User: The target is ferrous iron transport protein A from Labrys.

Target sequence: MNNSPTNLPRGGNVVLTASAEAFADEVGIRAALVAANLPLECVVGDWVTVSGCDFAVIRRRWVLADDVASLEITLDHPAGRGLR

Starting minibinder: SVDPTMPAPVIKKVMLDWFKKNAKKYPAITKAKVKKVKDMIKNGASPDAIFLYVATTVAEAKAQ

The predicted pose of the binder on its target:
Amino acid sequence: MNNSPTNLPRGGNVVLTASAEAFADEVGIRAALVAANLPLECVVGDWVTVSGCDFAVIRRRWVLADDVASLEITLDHPAGRGLR
Amino acid sequence: SVDPTMPAPVIKKVMLDWFKKNAKKYPAITKAKVKKVKDMIKNGASPDAIFLYVATTVAEAKAQ
Repeated sequence: MNNSPTNLPRGGNVVLTASAEAFADEVGIRAALVAANLPLECVVGDWVTVSGCDFAVIRRRWVLADDVASLEITLDHPAGRGLR
Repeated sequence: SVDPTMPAPVIKKVMLDWFKKNAKKYPAITKAKVKKVKDMIKNGASPDAIFLYVATTVAEAKAQ
């Protein structure tokens, strides 16, 4: 297995709001969400579908550690598009 | 880590400084690449564009 610094397989790229966390736990998809490798092009206002469920991107945060840079993406459920 | 509520010029400066620090560690990050980041900032590139470039460049340099 080749370990590449540009591949961040950890779920640390996804952060859930309280409502998204509650929903994910209820449906049983929390593990899939935290394991998702969301594209770096995700921006606030985008929608992502994971395991058939739609989540809104509401926040992005650039994390600049010693020699590793990553993007944290915060997901919310439900978003403001009237989806429920 | 960089707070998204920070002003964009501050964010870009933090990214540039982080990139320069890593250029001292990794020879593959040449002066030309540092100049490219400076040029991106000067030309009004978004924080996302600068982030993508510096993140992938450092990651590639580490893999060598």

Advisor: Every structure and every effect on binding discussed here is predicted by computation, not measured.

User: What does Pro47→Ala do in the binder?

Advisor: Predicted affinity stays about the same. Pro47, in helix 3, rests against the target's Trp62. Alanine gives up that contact, while the binder's Ala55 picks up one with the target's Pro9. The proline ring appears dispensable, but with no gain, the starting design remains the parent on which edits are made.

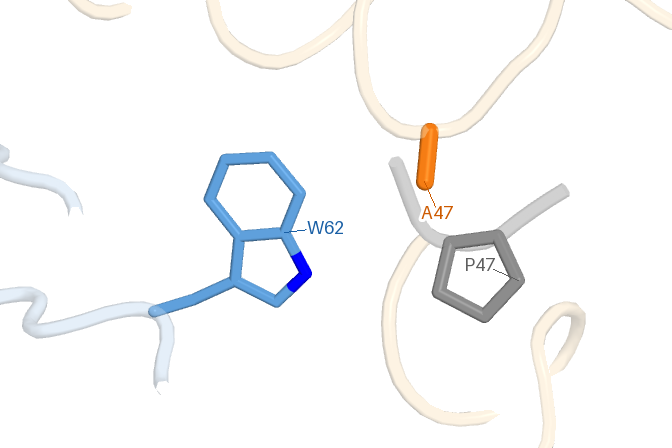
Pro47→Ala beside target Trp62, with the old side chain gray, the new one orange and the target's residues blue. The close-ups each come from a single predicted structure, whose polar contacts are dashed; only those that persist from model to model count as bonds in the text.

User: What about Lys21→Arg, in helix 1?

Advisor: The modelled interaction is essentially unchanged. Lysine only grazes the target's Asp66, and arginine, though also positive, finds no lasting partner. The edit is not kept.

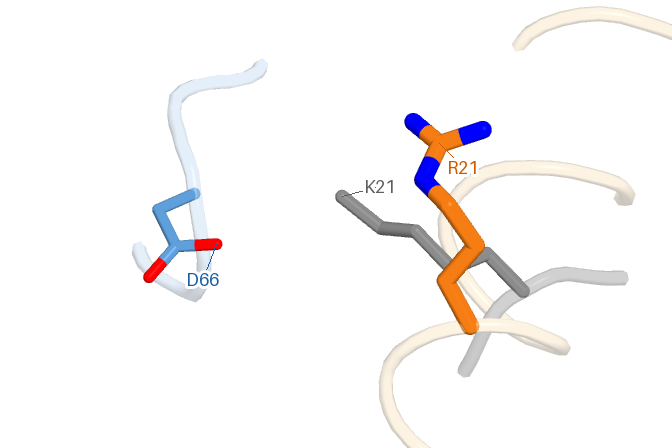
Lys21→Arg near target Asp66.

User: And Glu60→Ala, in helix 3?

Advisor: It makes no real difference to predicted binding. Neither side chain holds a contact with the target, which probably explains why removing the charge matters so little. The parent stays.

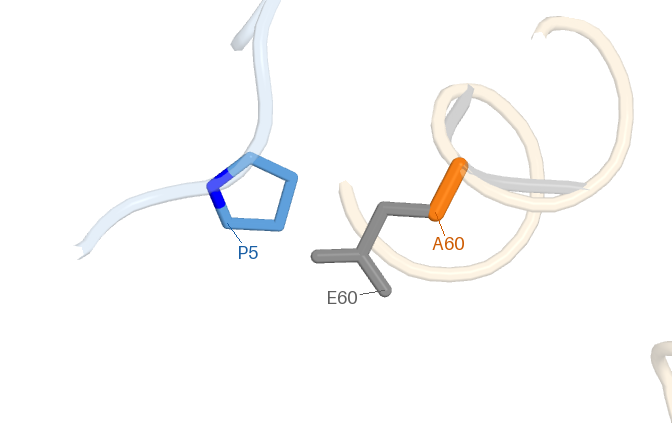
Glu60→Ala with target Pro5, the old binder overlaid on the new pose.

User: How does Leu52→Gln fare?

Advisor: The variant is predicted to bind about as tightly as the parent. In helix 3, leucine brushes the target's Leu40, and glutamine lies against it more fully. A polar amide may gain little from a hydrophobic neighbor. Leucine is retained.

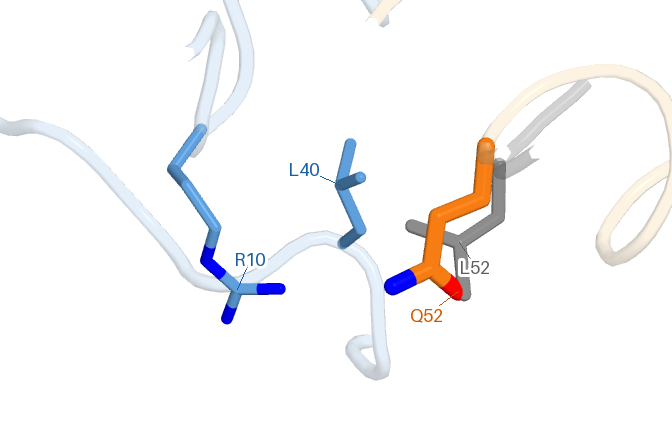
Leu52→Gln with target Arg10 and Leu40.

User: What happens with Phe51→Met?

Advisor: Predicted affinity holds roughly level. From helix 3, Phe51 sits against the target's Trp62, Leu64, Ala69, Ser70 and Leu71. Methionine keeps Trp62 and Leu64, while the binder's Ile11 and Pro47 lose touch with Trp62. A flexible hydrophobic side chain seems an adequate substitute despite its narrower coverage, but the parent keeps phenylalanine.

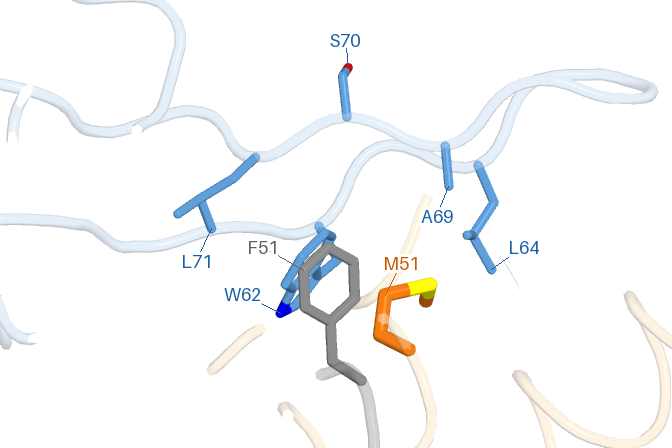
Phe51→Met among target Trp62, Leu64, Ala69, Ser70 and Leu71.

User: What comes of Ser1→Met/Asn22→Phe/Lys25→Gln/Lys62→Arg?

Advisor: This is a poorer predicted binder, and it is set aside. In the parent, Ser1 touches the target's Val63, and Asn22 hydrogen-bonds to the backbone of the target's Asp66. Lys25 forms salt bridges with the target's Asp66 and Asp67, and Lys62 with Asp67. The variant cannot be placed reliably, so its contacts are unknown. Disturbing the polar partners of that acidic loop is a plausible cause, though no single edit can be blamed.

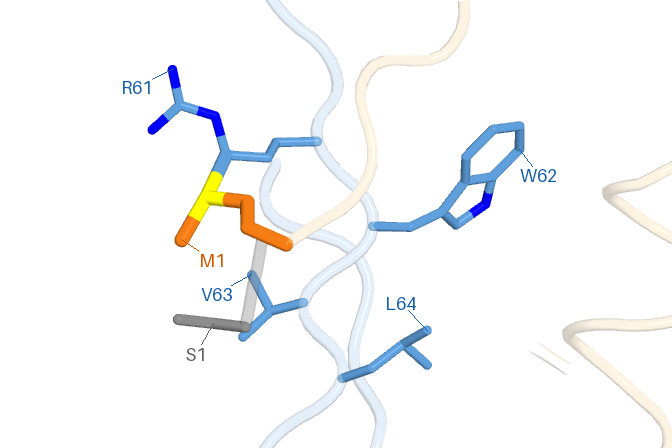
Ser1→Met with target Arg61, Trp62, Val63 and Leu64.

User: What does Ala59→Asp do?

Advisor: Predicted affinity rises. Alanine, in helix 3, scarcely reaches the target's Thr6, whereas aspartate forms a salt bridge with the target's Arg10. The binder's Lys62 also gains a hydrogen bond to the target's Asp67 backbone, while Phe51 loses contact with the target's Leu64. The new charge pair is the likeliest source of the gain, and this design becomes the parent.

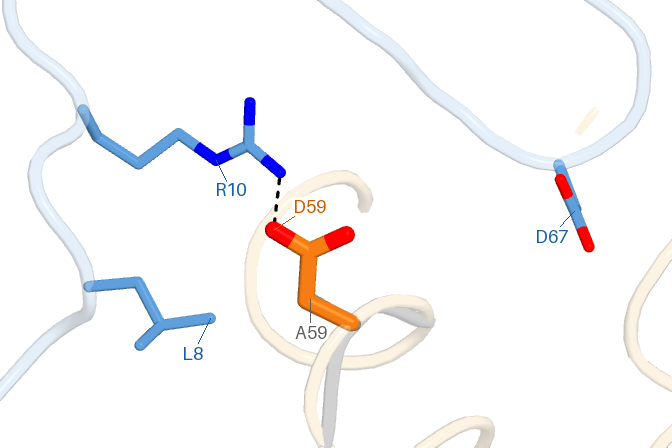
Ala59→Asp with target Leu8, Arg10 and Asp67, the old binder overlaid on the new pose.

User: How about Ser1→Thr/Asp3→Leu/Lys25→Arg/Phe51→Ser?

Advisor: The modelled interaction gets much weaker, and no dependable pose emerges. In this parent, Ser1 and Asp3 have no persistent contacts, and Lys25 only skims the target's Asp67. Phe51, however, lies against the target's Arg10, Leu40, Trp62, Ala69, Ser70 and Leu71. Putting a small, polar serine on that largely hydrophobic patch is the leading suspect, although this step does not isolate it. The edits are dropped.

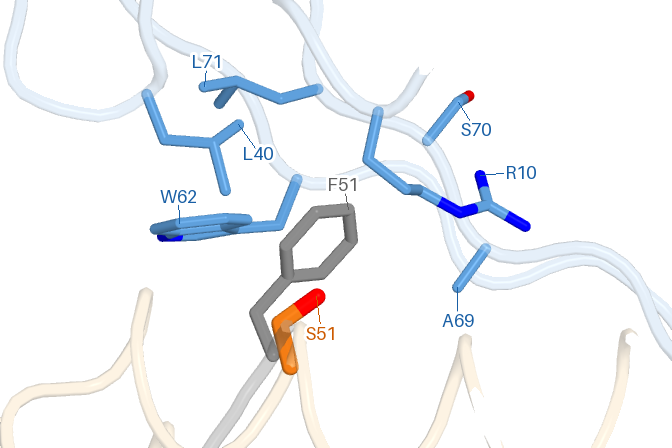
Phe51→Ser overlaid on the earlier pose, with target Arg10, Leu40, Trp62, Ala69, Ser70 and Leu71.

User: And Asp48→Trp?

Advisor: It is predicted to destabilize the complex. Asp48, in helix 3, forms a salt bridge with the target's Arg60. Tryptophan instead leans on the target's Glu41, and the binder's Phe51 loses the target's Leu71. Bulk seems a poor exchange for a polar link to Arg60, so the parent stands.

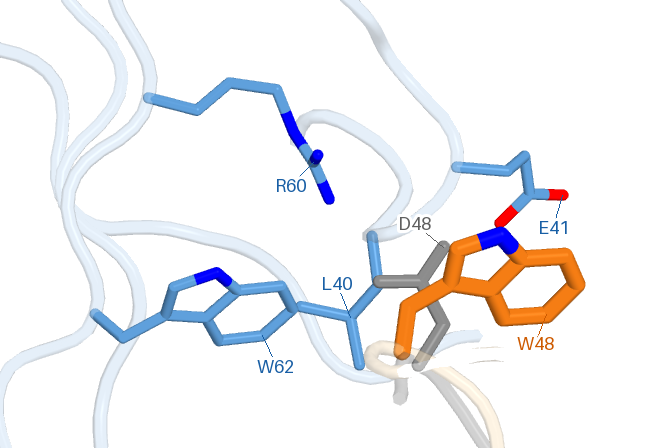
Asp48→Trp with target Leu40, Glu41, Arg60 and Trp62.

User: What is the effect of Asn22→Arg?

Advisor: The variant is predicted to bind more weakly. Arginine keeps the hydrogen bond from helix 1 to the target's Asp66 backbone, but lies against Asp66 instead of Asp67. The binder's Trp18 loses its own bond to that backbone, and both Trp18 and Val58 lose contact with the target's Asp67. The longer side chain may unsettle the fit around this loop despite its complementary charge. Asparagine stays.

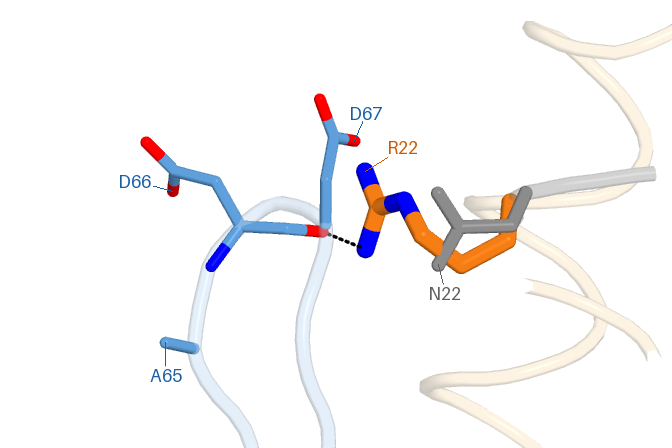
Asn22→Arg beside target Ala65, Asp66 and Asp67.

User: What about Met15→Phe?

Advisor: Predicted affinity hardly moves. Methionine, in helix 1, touches the target's Trp62, and phenylalanine reaches Leu64 as well. The binder's Lys25 also gains a salt bridge with the target's Asp66. The ring is tolerated, but the contacts do not explain the lack of benefit. The edit is not carried forward.

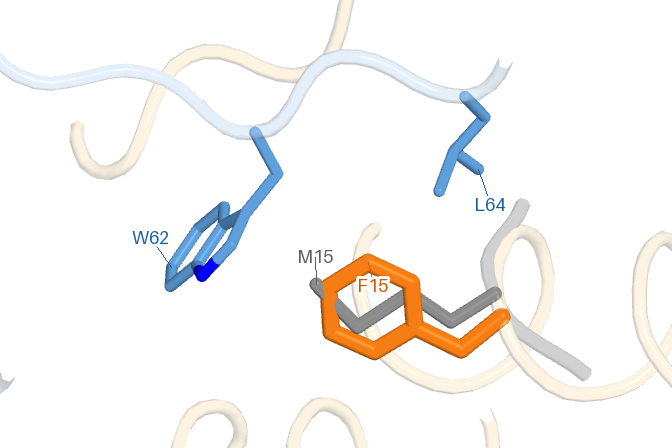
Met15→Phe with target Trp62 and Leu64.

User: How does Trp18→Arg turn out?

Advisor: Predicted affinity falls sharply. From helix 1, Trp18 nestles against the target's Leu64, Asp67, Val68 and Ala69 and hydrogen-bonds to the backbone at Ala65 and Asp66. With arginine, the binder has no trustworthy placement. Arginine can donate hydrogen bonds too, but presumably cannot replace the broad, rigid ring against this loop. The parent keeps tryptophan.

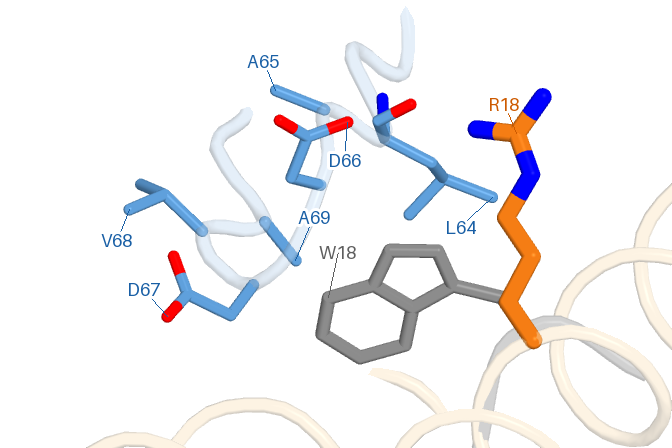
Trp18→Arg overlaid on the earlier pose, with target residues Leu64 through Ala69.

User: What does Pro4→Asp do?

Advisor: It is predicted to stabilize the complex. Pro4, in the N-terminal loop, touches the target in the starting design but has no steady contact in the current parent. Asp4 makes a backbone-to-backbone hydrogen bond with the target's Arg60 and rests on Trp62. The binder's Asp3 now meets the target's Arg61, and Asp48 hydrogen-bonds to the target's Trp62, while Leu52 leaves the target's Leu40. Proline restricts the backbone and lacks an amide hydrogen, so replacing it may help the loop pair with the target's strand. This is the new parent.

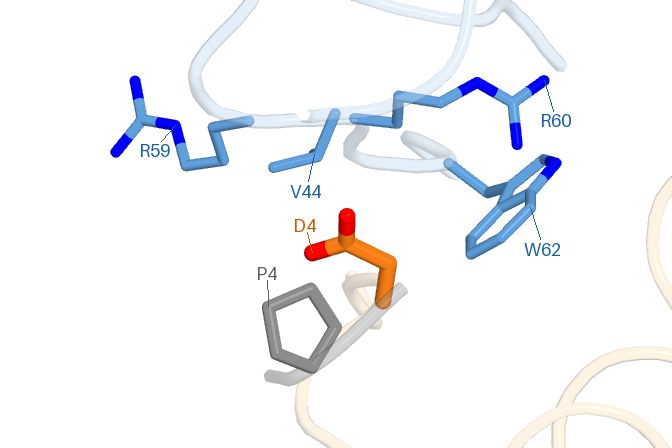
Pro4→Asp with target Val44, Arg59, Arg60 and Trp62, the old binder overlaid on the new pose.

User: And Phe51→Gln?

Advisor: The modelled interaction gets weaker. Glutamine keeps the target's Trp62 but loses Ala69, Ser70 and Leu71. New contacts from the binder's Lys25, Asp48 and Ala55, to the target's Asp67, Trp62 and Ala69 respectively, do not make up the difference. Since methionine also covers less surface and is tolerated, polarity is the more likely problem. Phenylalanine remains.

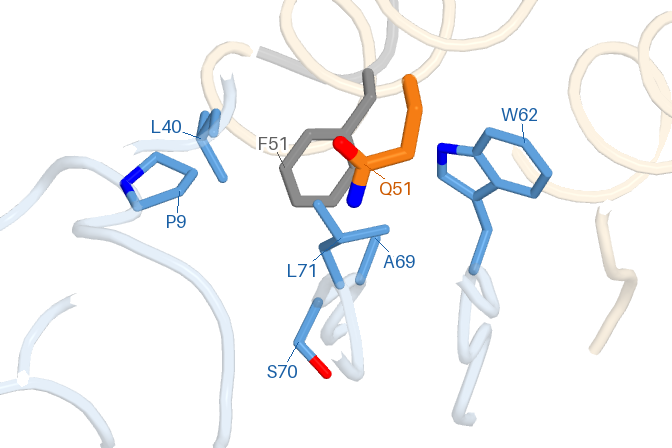
Phe51→Gln with target Pro9, Leu40, Trp62, Ala69, Ser70 and Leu71.

User: What comes of Val14→Thr/Lys21→Arg/Asp48→Asn/Thr56→Glu?

Advisor: The result is a better predicted binder, and all four edits pass into the parent. Asp48's salt bridge to the target's Arg60 and hydrogen bond to Trp62 give way to hydrogen bonds from Asn48 to the target's Arg60 and Leu40 backbone. The binder's Asp4 now forms a salt bridge with that arginine, and Leu52 returns to the target's Leu40.

The other edits are peripheral. Binder positions 14 and 56 still only graze the target's Leu64 and Arg10, respectively, and position 21 loses its faint touch on the target's Asp66. The rearrangement around Arg60 may explain the gain, but the credit belongs to the group.

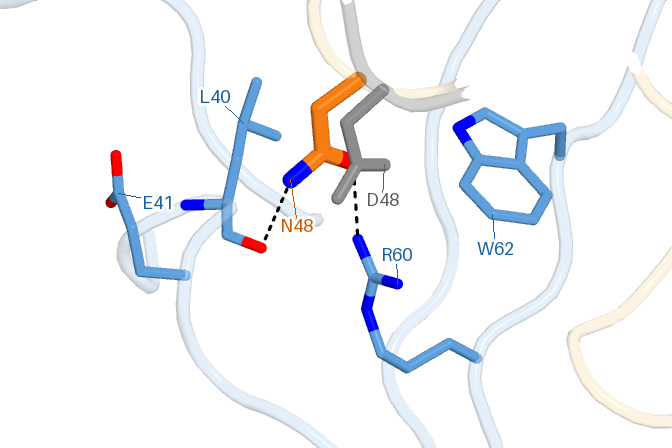
Asp48→Asn with target Leu40, Glu41, Arg60 and Trp62.

User: How about Lys25→Arg/Glu56→Ser/Val58→Ile/Lys62→Gln?

Advisor: Predicted affinity falls. Gln62 still hydrogen-bonds to the target's Asp67 but lacks lysine's salt bridge, and Ile58 hardly reaches that aspartate, where valine sits against it. Arg25 gains salt bridges with the target's Asp66 and Asp67, Ser1 meets the target's Arg61, and position 56 stays marginal. The losses along helix 3 may outweigh the additions, though the edits cannot be separated. None is kept.

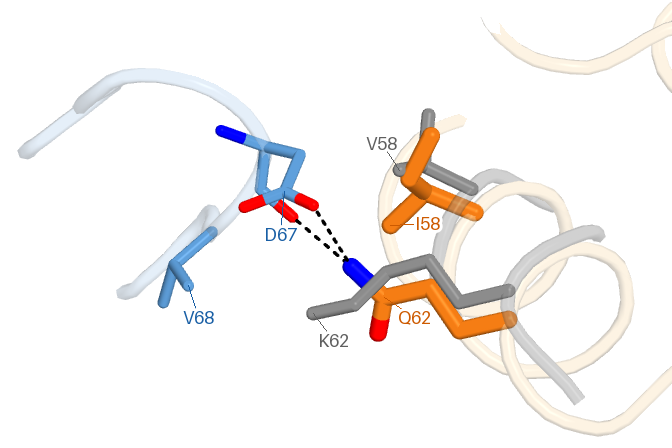
Lys62→Gln and Val58→Ile with target Asp67 and Val68.

User: What happens with Ile11→Leu/Met15→Tyr/Trp18→Asn/Asn22→Lys?

Advisor: This variant is predicted to bind far more weakly. In the parent's helix 1, Ile11 and Met15 lie on the target's Trp62, while Trp18 and Asn22 hold the target's acidic loop. The new pose is too uncertain to read. The earlier single edits at positions 18 and 22 make those the likely trouble spots, without clearing the other two. The parent is retained.

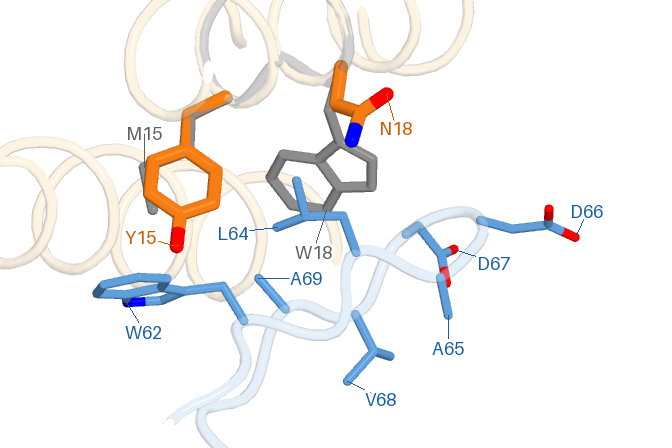
Trp18→Asn and Met15→Tyr overlaid on the earlier pose, with target Trp62 and Leu64 through Ala69.

User: What does Ala32→Asp do?

Advisor: The modelled interaction is about as strong as before. This helix 2 position makes no stable contact with the target as either residue, so the added charge probably has nothing to act on. The edit is not adopted.

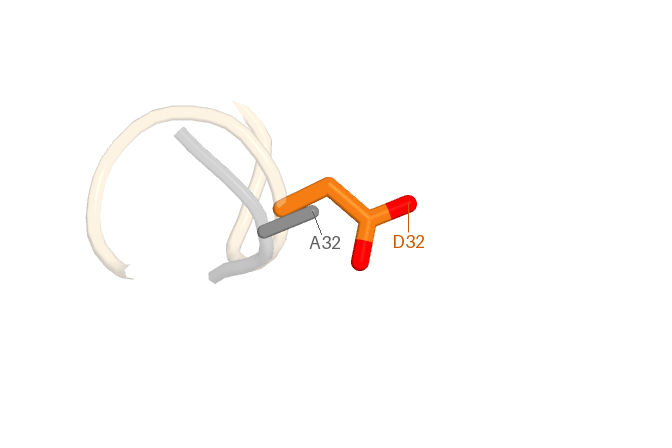
Ala32→Asp, with no target residue close enough to draw.

User: Which design comes out best overall?

Advisor: The current parent, carrying Pro4→Asp/Val14→Thr/Lys21→Arg/Asp48→Asn/Thr56→Glu/Ala59→Asp. It is a far better predicted binder than the starting design, and its interface is modelled with confidence.

Final sequence: SVDDTMPAPVIKKTMLDWFKRNAKKYPAITKAKVKKVKDMIKNGASPNAIFLYVAETVDEAKAQ

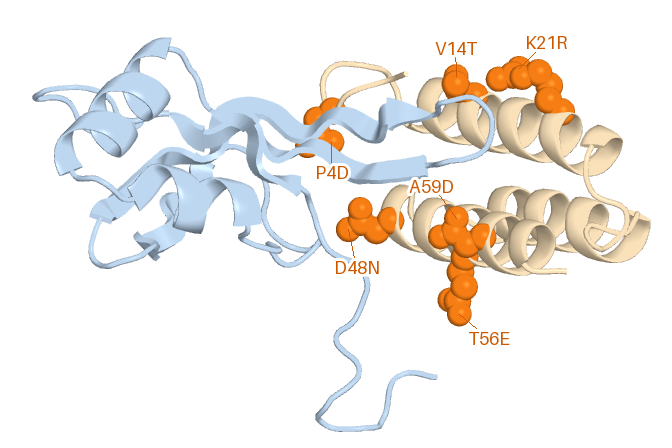
The whole final complex, with the target pale blue, the binder pale orange and side chains that differ from the start as orange spheres.

User: What does this target want from a binder?

Advisor: The predictions favor a hydrophobic center with well-placed polar contacts around it. The binder's Trp18 fits the target's Leu64 to Ala69 segment and bonds to its backbone. Binder position 51 calls for a large nonpolar side chain, phenylalanine or methionine, against the target's Trp62, which the binder's Ile11 and Met15 also cover in the final design.

Around that center, they favor an acidic Asp59 facing the target's Arg10, and an N-terminal loop whose Val2 and Asp4 pair with the target's backbone at Trp62 and Arg60. A compact polar residue at binder position 48 also suits that arginine. The binder's Asn22, Tyr26, Val58 and Lys62 surround the target's Asp67, though among these only Asn22 is tested alone.

The predictions argue against arginine at binder positions 18 and 22, a polar residue at 51 and tryptophan at 48. Single edits away from the interface leave predicted affinity about where it is, and an extra contact or salt bridge does not always raise it.